Nanobody mutations at the surface of a molybdopterin synthase sulfur carrier subunit

The surface covered by the binder is formed mostly from loops, with short stretches of strand and helix, and mixes nonpolar side chains with polar and charged ones. It belongs to the molybdopterin synthase sulfur carrier subunit from Chloroflexota, and the binder is a nanobody (VHH) of 114 residues. All complexes described here are computer models, and all binding outcomes are predictions drawn from them rather than measurements.

Target sequence: MHLPAFCTPFGIIGGHQPPSRRVVLNITLRLFAGYRERVGQSVLELTMPDGATVGSVAQMVFERYPGLIGTPNALVIAVNQEYQQHDYALSDGDEVALIPPVSGGRDD

Starting nanobody sequence: QVQLVESGGGLVQVGGSLRLSCVVSGSTISSDMVGWYRQAPGKRREMVADIWHDMTIFYAGSVKGRFTISRDNAKKTSYLQMNNVKPEDTGVYYCRLYNSPGYWGQGTQVTVSS

Predicted complex (target, then binder):
């Protein structure tokens, strides 16, 4: 039985920090209207770090695709067809939809 | 001149059902998203459900599984079927076209009695 690199030589630095059991989440991203047109796809498969939130997906998408309308902080986002707050933690296999802002913005 | 008319509101018993309609005139809705909102007394208006031109639908968590949104583009109408209603569903319900955000209907009152 071989040991992982976690059991490296003397002078183990950082102590006994165990590695994460789940490194990534696989997320399906749905895009509509202007977002679909700008990105060129209606569905993207994303890999996100474990612990990713709705807000972290929004930030990553706006960084990857400049010129999307709106701001990532204020975007309405659904997870599995239900609106969620940006601090909502994602699970592996979640379907995330970015809902583009309407002309003139949404009412309060 | 786009106009929206909500109808179908009224008094409904807890656990009952009610269907709301939103009829649009002066524009097509076939390429638009239709949204439903509600406002309870003393509360801010909240989004309840959206239906997109490709029939994709989203709901607020408080209504998912109980409400069903639909649309009939030929009749320029969206429907909100409210099932298993609760006292917190009481409020004035509005529809809106997302490409024309300045066009609110007058709303339709839903009152859930216990």
């Amino acid at each position: 039985m071989h040991l992982p690199a976690f059991c490296t030589p003397f002078g183990i630095i950082g102590g006994h920090q165990p590695p994460s059991r789940r490194v990534v989440l696989n997320i399906t991203l749905r895009l509509f209207a202007g977002y679909r047109e700008r990105v060129g796809q209606s569905v993207l498969e994303l890999t996100m770090p474990d612990g990713a939130t709705v807000g972290s997906v929004a930030q990553m998408v706006f960084e990857r695709y400049p010129g999307l309308i709106g701001t990532p902080n204020a975007l309405v986002i659904a997870v599995n067809q239900e609106y969620q707050q940006h601090d909502y933690a994602l699970s592996d296999g979640d379907e995330v939809a970015l809902i583009p802002p309407v002309s003139g913005g949404r009412d309060d | 001149q786009v106009q929206l008319v909500e109808s179908g509101g009224g008094l409904v018993q807890v656990g009952g059902s009610l269907r709301l309609s939103c009829v649009v005139s002066g524009s097509t809705i076939s390429s638009d998203m239709v949204g439903w909102y509600r406002q309870a007394p003393g509360k801010r208006r909240e989004m309840v459900a959206d239906i997109w031109h490709d029939m994709t639908i989203f709901y607020a968590g408080s209504v998912k599984g109980r409400f069903t949104i639909s649309r009939d583009n030929a009749k320029k109408t969206s429907y909100l079927q409210m099932n298993n209603v609760k006292p917190e569903d009481t409020g004035v319900y509005y529809c809106r076209l997302y490409n024309s955000p300045g066009y609110w209907g007058q709303g339709t009152q839903v009152t859930v009695s216990s």

Residues are numbered sequentially along each chain, not by an antibody scheme. Mutations are always in the binder, and each design is built on and compared with the working design, the best one up to that point.

(1) H53D lies in CDR2. The starting nanobody cannot be placed reliably on the target, so no contacts can be assigned to H53. From what the model says, H53D likely enhances binding, and it enters the working design. D53 makes no lasting contact. An added negative charge may suit a surface bearing arginines, but no direct interaction explains the gain.

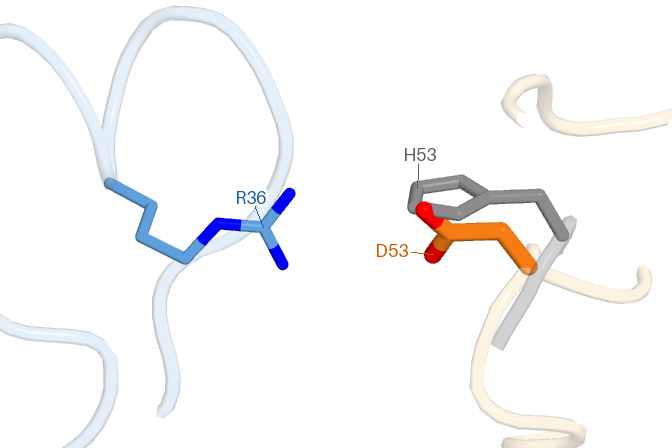
H53D near target R36, with the old side chain in gray, the new one in orange and target residues in blue. Dashes in these pictures mark polar contacts in a single prediction; the text follows the consensus of the predictions, so the two can differ.

(2) N99D changes a CDR3 residue that only grazes target S103. Here the binder ends up with much better predicted binding, and the mutation is kept. D99 has no steady partner, but binder D32 now rests against target A33, while binder Y98 leaves target V102. The benefit may therefore be indirect, arising from overall charge or from how the loops settle.

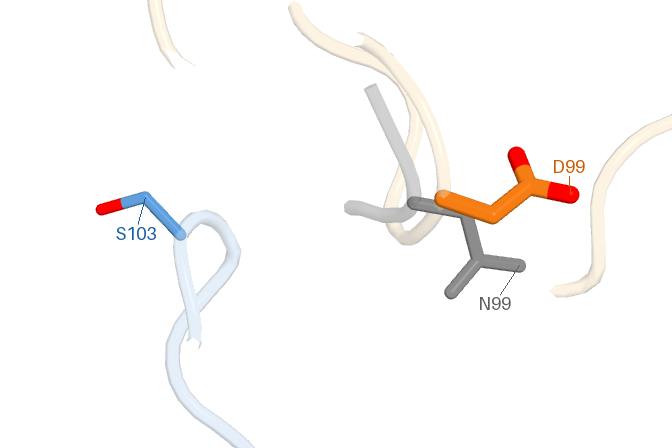
N99D with target S103.

(3) W52F replaces a CDR2 tryptophan that lies against target F32 and P100. Scored against the working design, the variant is predicted to bind far worse and is set aside. F52 retains those partners and adds I99. Binder M47 reaches target V76 and binder S100 forms a backbone hydrogen bond with target S103, but binder K64 loses target E82. These contacts do not readily account for so large a loss.

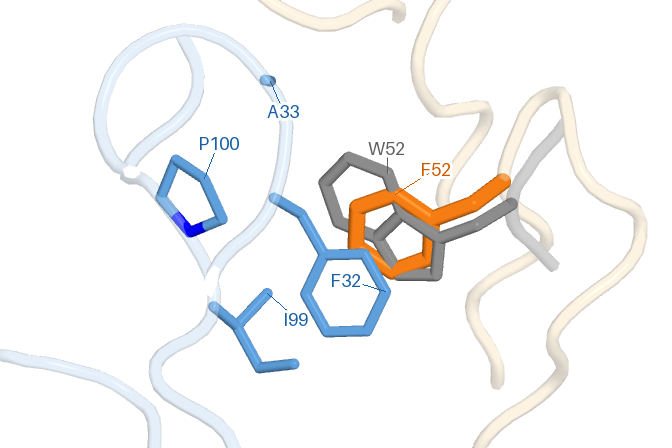
W52F among target F32, A33, I99 and P100.

(4) D54W+S100V alters a CDR2 aspartate that forms a salt bridge with target R30 and a CDR3 serine with no regular contact. The computed result is much weaker binding, and the model no longer settles on a binding position. Tryptophan cannot supply the charge that paired with R30, which is a plausible cause, although S100V may also contribute.

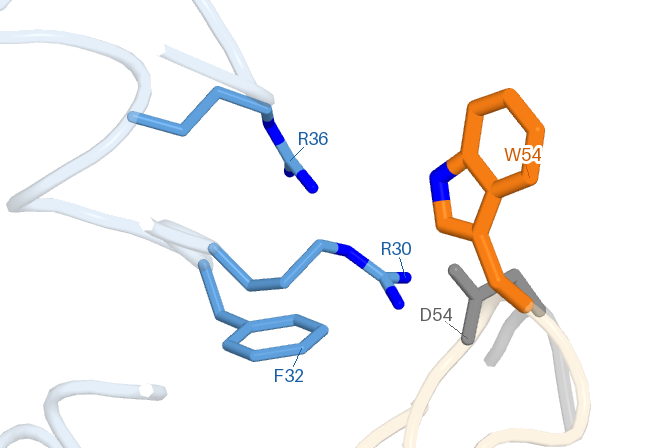
D54W near target R30, F32 and R36, with the variant laid onto the earlier design's pose.

(5) F58W+Y59W enlarges neighboring aromatic residues in CDR2. F58 nestles among target F32, A78, Q81, Y83, A97 and I99, while Y59 makes backbone-to-backbone hydrogen bonds with Q81 and Y83. According to the model, the pair likely diminishes binding greatly, and the placement becomes uncertain. Extra bulk could overfill the space around position 58 or disturb the backbone pairing, but the two effects cannot be separated.

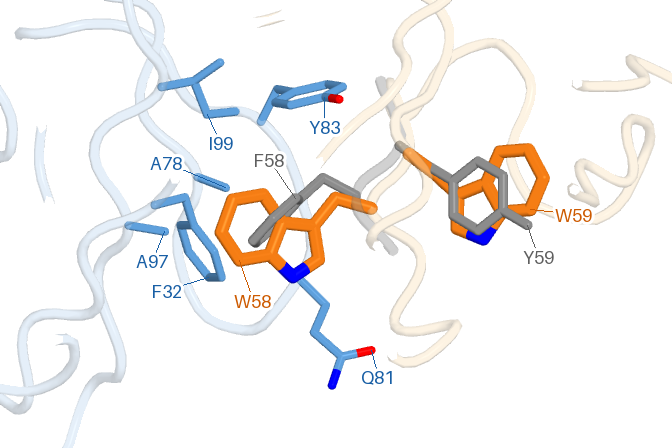
F58W+Y59W with target F32, A78, Q81, Y83, A97 and I99.

(6) M33R puts a positive charge in CDR1, where methionine brushes target V102. The binder ends up binding far worse in the prediction. R33 touches V102 just as lightly, and binder M47 picks up target V76. The contacts reveal little, but a charged group may be costly beside this nonpolar stretch of the target.

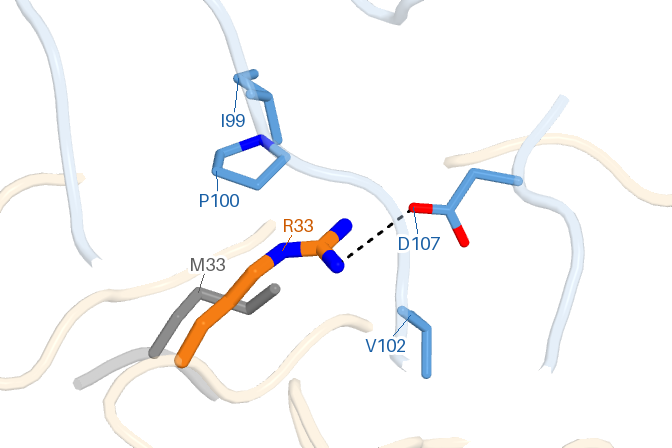
M33R near target I99, P100, V102 and D107.

(7) D32W replaces the CDR1 aspartate that rests on target A33. Compared with the working design, its modeled binding is judged far worse, and no dependable arrangement of the complex emerges. The large ring may not fit here, or the lost negative charge may matter with target R36 nearby.

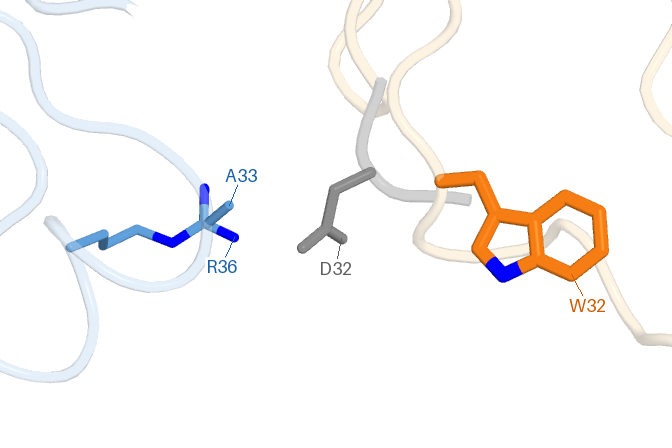
D32W beside target A33 and R36.

(8) F58V shrinks the CDR2 side chain seated among target F32, A78, Q81, Y83, A97 and I99. The calculation gives much weaker binding. V58 keeps A78, Q81 and Y83 and adds E82, but no longer reaches F32, A97 or I99. New contacts from binder M47 to target V76 and binder W52 to target I99 do not compensate. Valine is probably too short to fill the nonpolar space that the phenyl ring occupies.

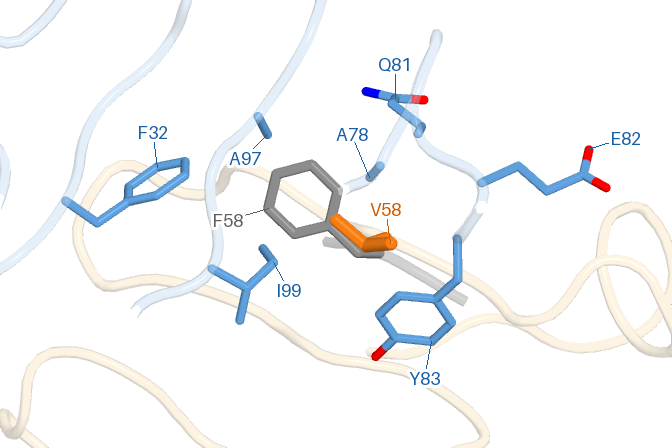
F58V with target F32, A78, Q81, E82, Y83, A97 and I99.

(9) D54N exchanges the CDR2 salt-bridge partner of target R30 for a neutral residue of similar shape. The model indicates that this likely diminishes binding. N54 only skims R30 and F32, although binder Y98 gains a hydrogen bond to the backbone of target G34. Because the size of the side chain hardly changes, the loss points to the value of the charge itself.

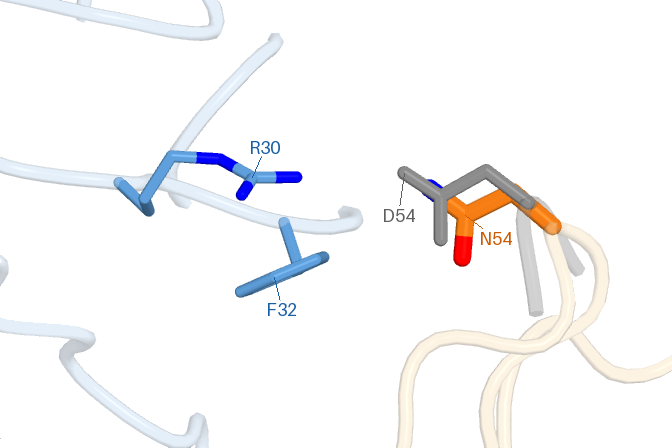
D54N with target R30 and F32.

(10) D54P+G102L changes the same aspartate, paired with target R30, together with a CDR3 glycine in faint contact with target S103 and D107. Predicted binding ends up far worse, and the nanobody's position is unresolved. Proline removes the charge and restricts the backbone, while leucine adds bulk where there was no side chain. Either could be responsible.

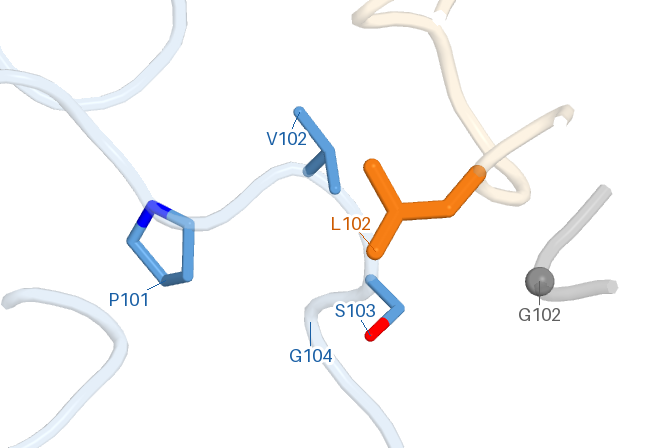
G102L near target P101, V102, S103 and G104, with the variant laid onto the earlier design's pose.

(11) D32A trims the CDR1 residue lying against target A33 to a methyl group. Set against the working design, the variant is judged far worse in predicted binding, with no trustworthy model of the complex. Since a small replacement fares as poorly as tryptophan, crowding alone is an unlikely explanation. The carboxylate itself appears to matter.

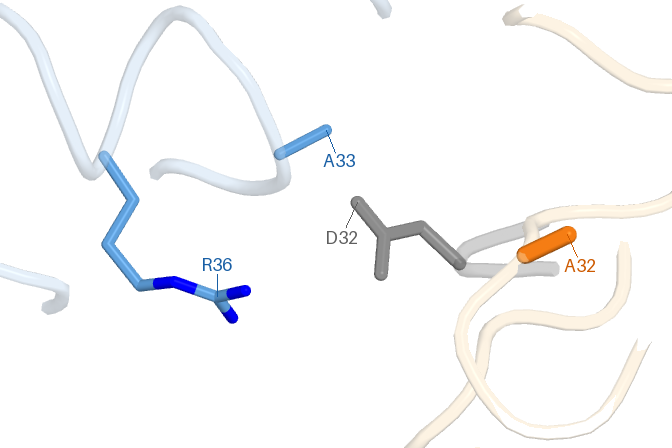
D32A beside target A33 and R36.

(12) T56L replaces a CDR2 threonine that hydrogen bonds to target R30 and leans on target F32. Much weaker binding is computed, and the binder finds no well-defined position. Leucine lacks the hydroxyl and is larger, so it probably both forfeits the hydrogen bond and crowds the arginine.

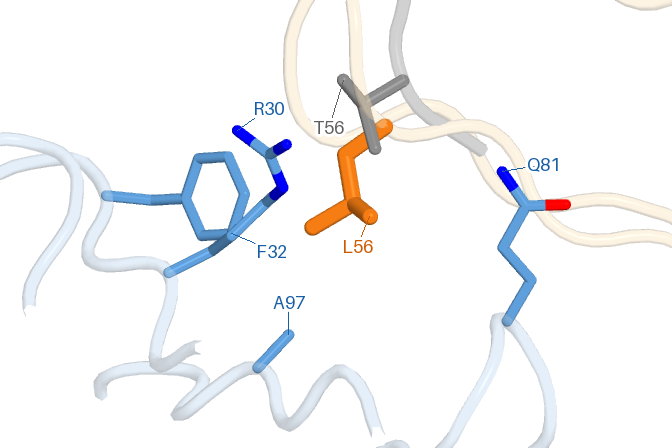
T56L with target R30, F32, Q81 and A97.

(13) D54S puts a short, neutral polar residue in place of the aspartate bridging to target R30. From what the model says, it likely diminishes binding sharply, leaving the docking uncertain. Serine offers neither the charge nor the reach of aspartate, which may be why it fares worse than asparagine.

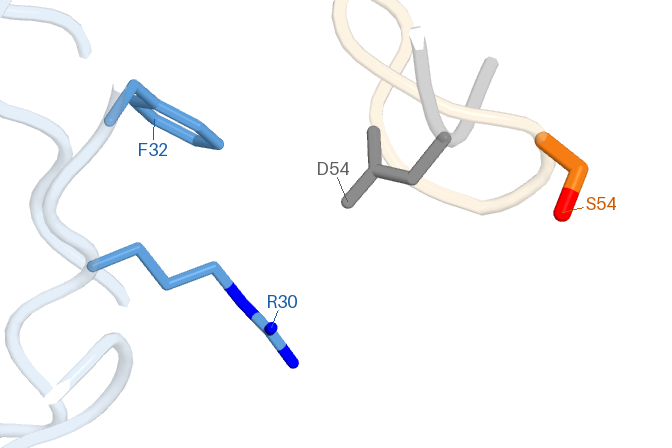
D54S with target R30 and F32.

(14) T56S removes a methyl group from the CDR2 residue that hydrogen bonds to target R30 and touches target F32. The binder ends up with better predicted binding, and T56S joins the working design. S56 preserves both interactions, and binder F58 gains a backbone hydrogen bond to target Y83. Together with T56L, this suggests a tight site that needs a hydroxyl, where less bulk lets CDR2 sit more closely.

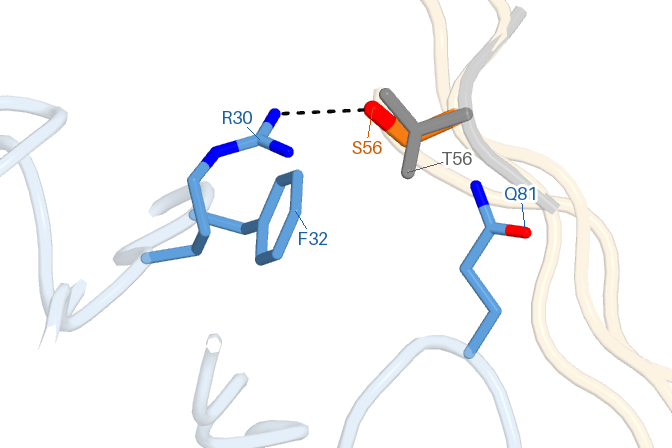
T56S with target R30, F32 and Q81.

(15) P101S changes a CDR3 proline that has no persistent contact with the target. In comparison with the working design, its predicted binding is judged about equivalent, so proline stays. S101 likewise finds no partner, and the position seems to contribute little to the interface.

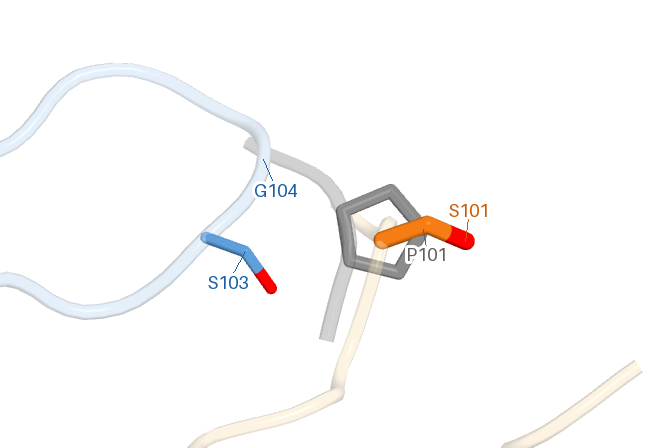
P101S near target S103 and G104.

(16) W52L+I57S alters two CDR2 residues, the tryptophan lying on target F32 and P100 and an isoleucine that just reaches target Q81. The computation returns much weaker binding. L52 holds F32 but loses P100, and S57 remains marginal at Q81. Binder M47 gains target V76, but binder F58 loses its backbone hydrogen bond to target Y83 and binder Y98 comes off target A33. Leucine may cover this patch less well than a flat ring, though I57S could share the responsibility.

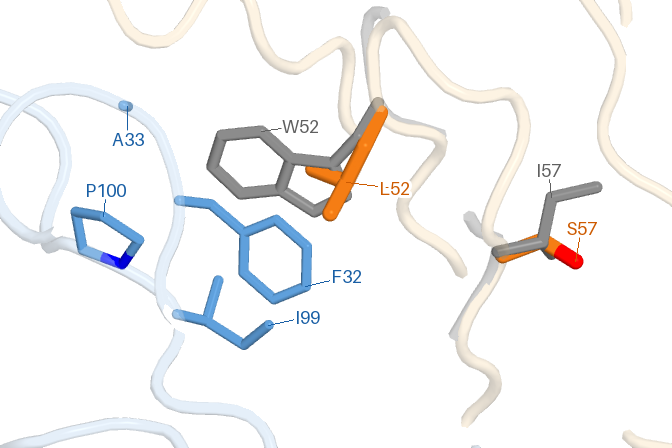
W52L+I57S, with target F32, A33, I99 and P100 drawn.

(17) W52F+I57T changes the same pair, with W52 again starting on target F32 and P100 and I57 at the fringe of Q81. The model suggests that this combination likely enhances binding, and both mutations are carried forward. F52 lies against F32, I99 and P100, while T57 still scarcely meets Q81. Binder D53 now forms a salt bridge with target R36, and binder M47 touches target V76. Since W52F gave the same ring contacts in design 3 and fared far worse, its effect appears to depend on S56, T57 or both. The new salt bridge may help, but neither mutation can be credited alone.

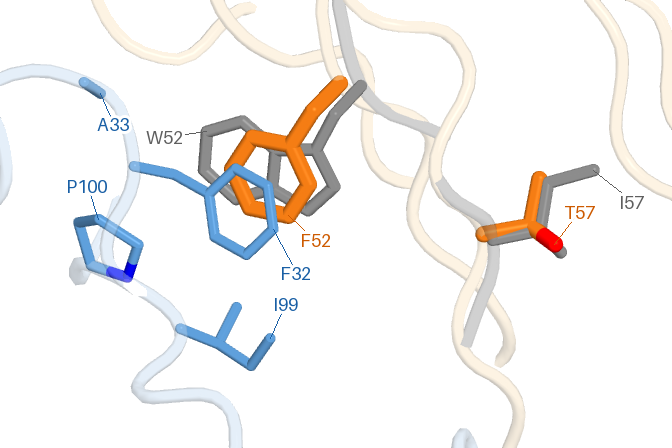
W52F+I57T, with target F32, A33, I99 and P100 drawn.

(18) D32I places a branched nonpolar side chain in CDR1, where aspartate touches target A33. The binder ends up with far worse predicted binding, and the mutation is discarded. I32 makes no stable contact, binder M47 loses target I99, and binder Y98 loses its hydrogen bond to the backbone of target G34. With tryptophan, alanine and isoleucine all disfavored, D32 may act through its charge or by shaping CDR1, as its modest packing explains little.

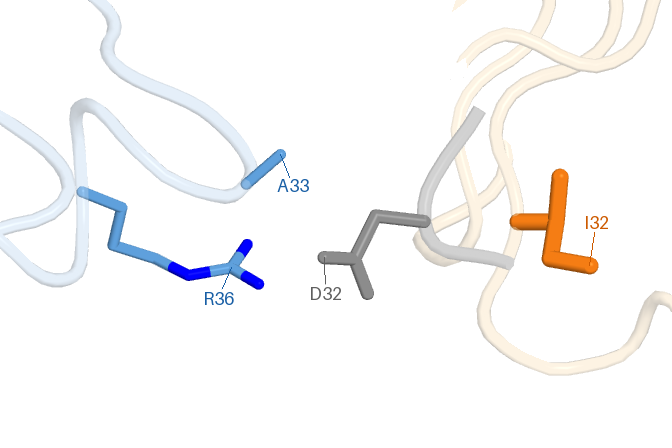
D32I beside target A33 and R36.

The best design overall is design 17, which carries W52F+H53D+T56S+I57T+N99D. It is predicted to bind far better than the starting nanobody, and its interface is modeled with confidence.

Final nanobody sequence: QVQLVESGGGLVQVGGSLRLSCVVSGSTISSDMVGWYRQAPGKRREMVADIFDDMSTFYAGSVKGRFTISRDNAKKTSYLQMNNVKPEDTGVYYCRLYDSPGYWGQGTQVTVSS

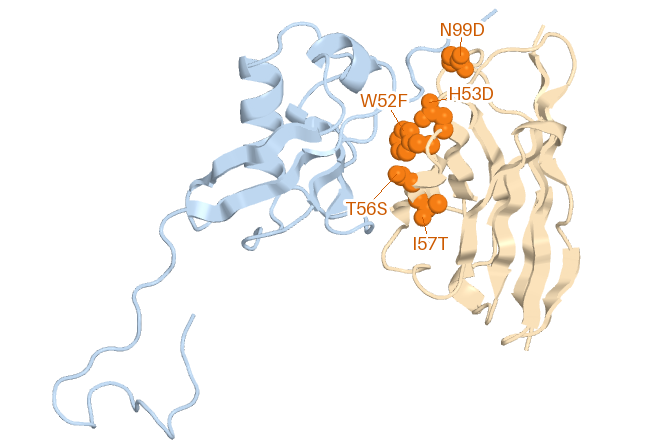
The whole final complex, with the target in pale blue, the binder in pale orange and the side chains that differ from the start as orange spheres.

The predictions favor a binder that meets this target chiefly through CDR2. Phenylalanine at binder position 58 fills the space lined by target F32, A78, Y83, A97 and I99, and an aromatic residue at 52 covers target F32 and P100, with phenylalanine favored only alongside S56 and T57. Backbone hydrogen bonds from binder Y59 to target Q81 and Y83 hold the adjoining segment. Further support comes from binder M47, D50 and A60 around target Y83, from K64 at target N80 and E82, and from CDR3, where R96, Y98 and G102 meet target V102, A33 and R106, respectively. Most of these supporting positions were never mutated, so their preferences are unknown.

At the target's arginines, the models favor acidic and small polar partners: aspartate at binder position 54 and serine at 56 for R30, and aspartate at 53 for R36. Aspartate is also preferred at binder positions 32 and 99, although neither shows a salt bridge. The changes to avoid, on these predictions, are removing the charge at 32 or 54, putting a bulky nonpolar residue at 56, shrinking 58 to valine, enlarging 58 and 59 together, and introducing arginine at 33.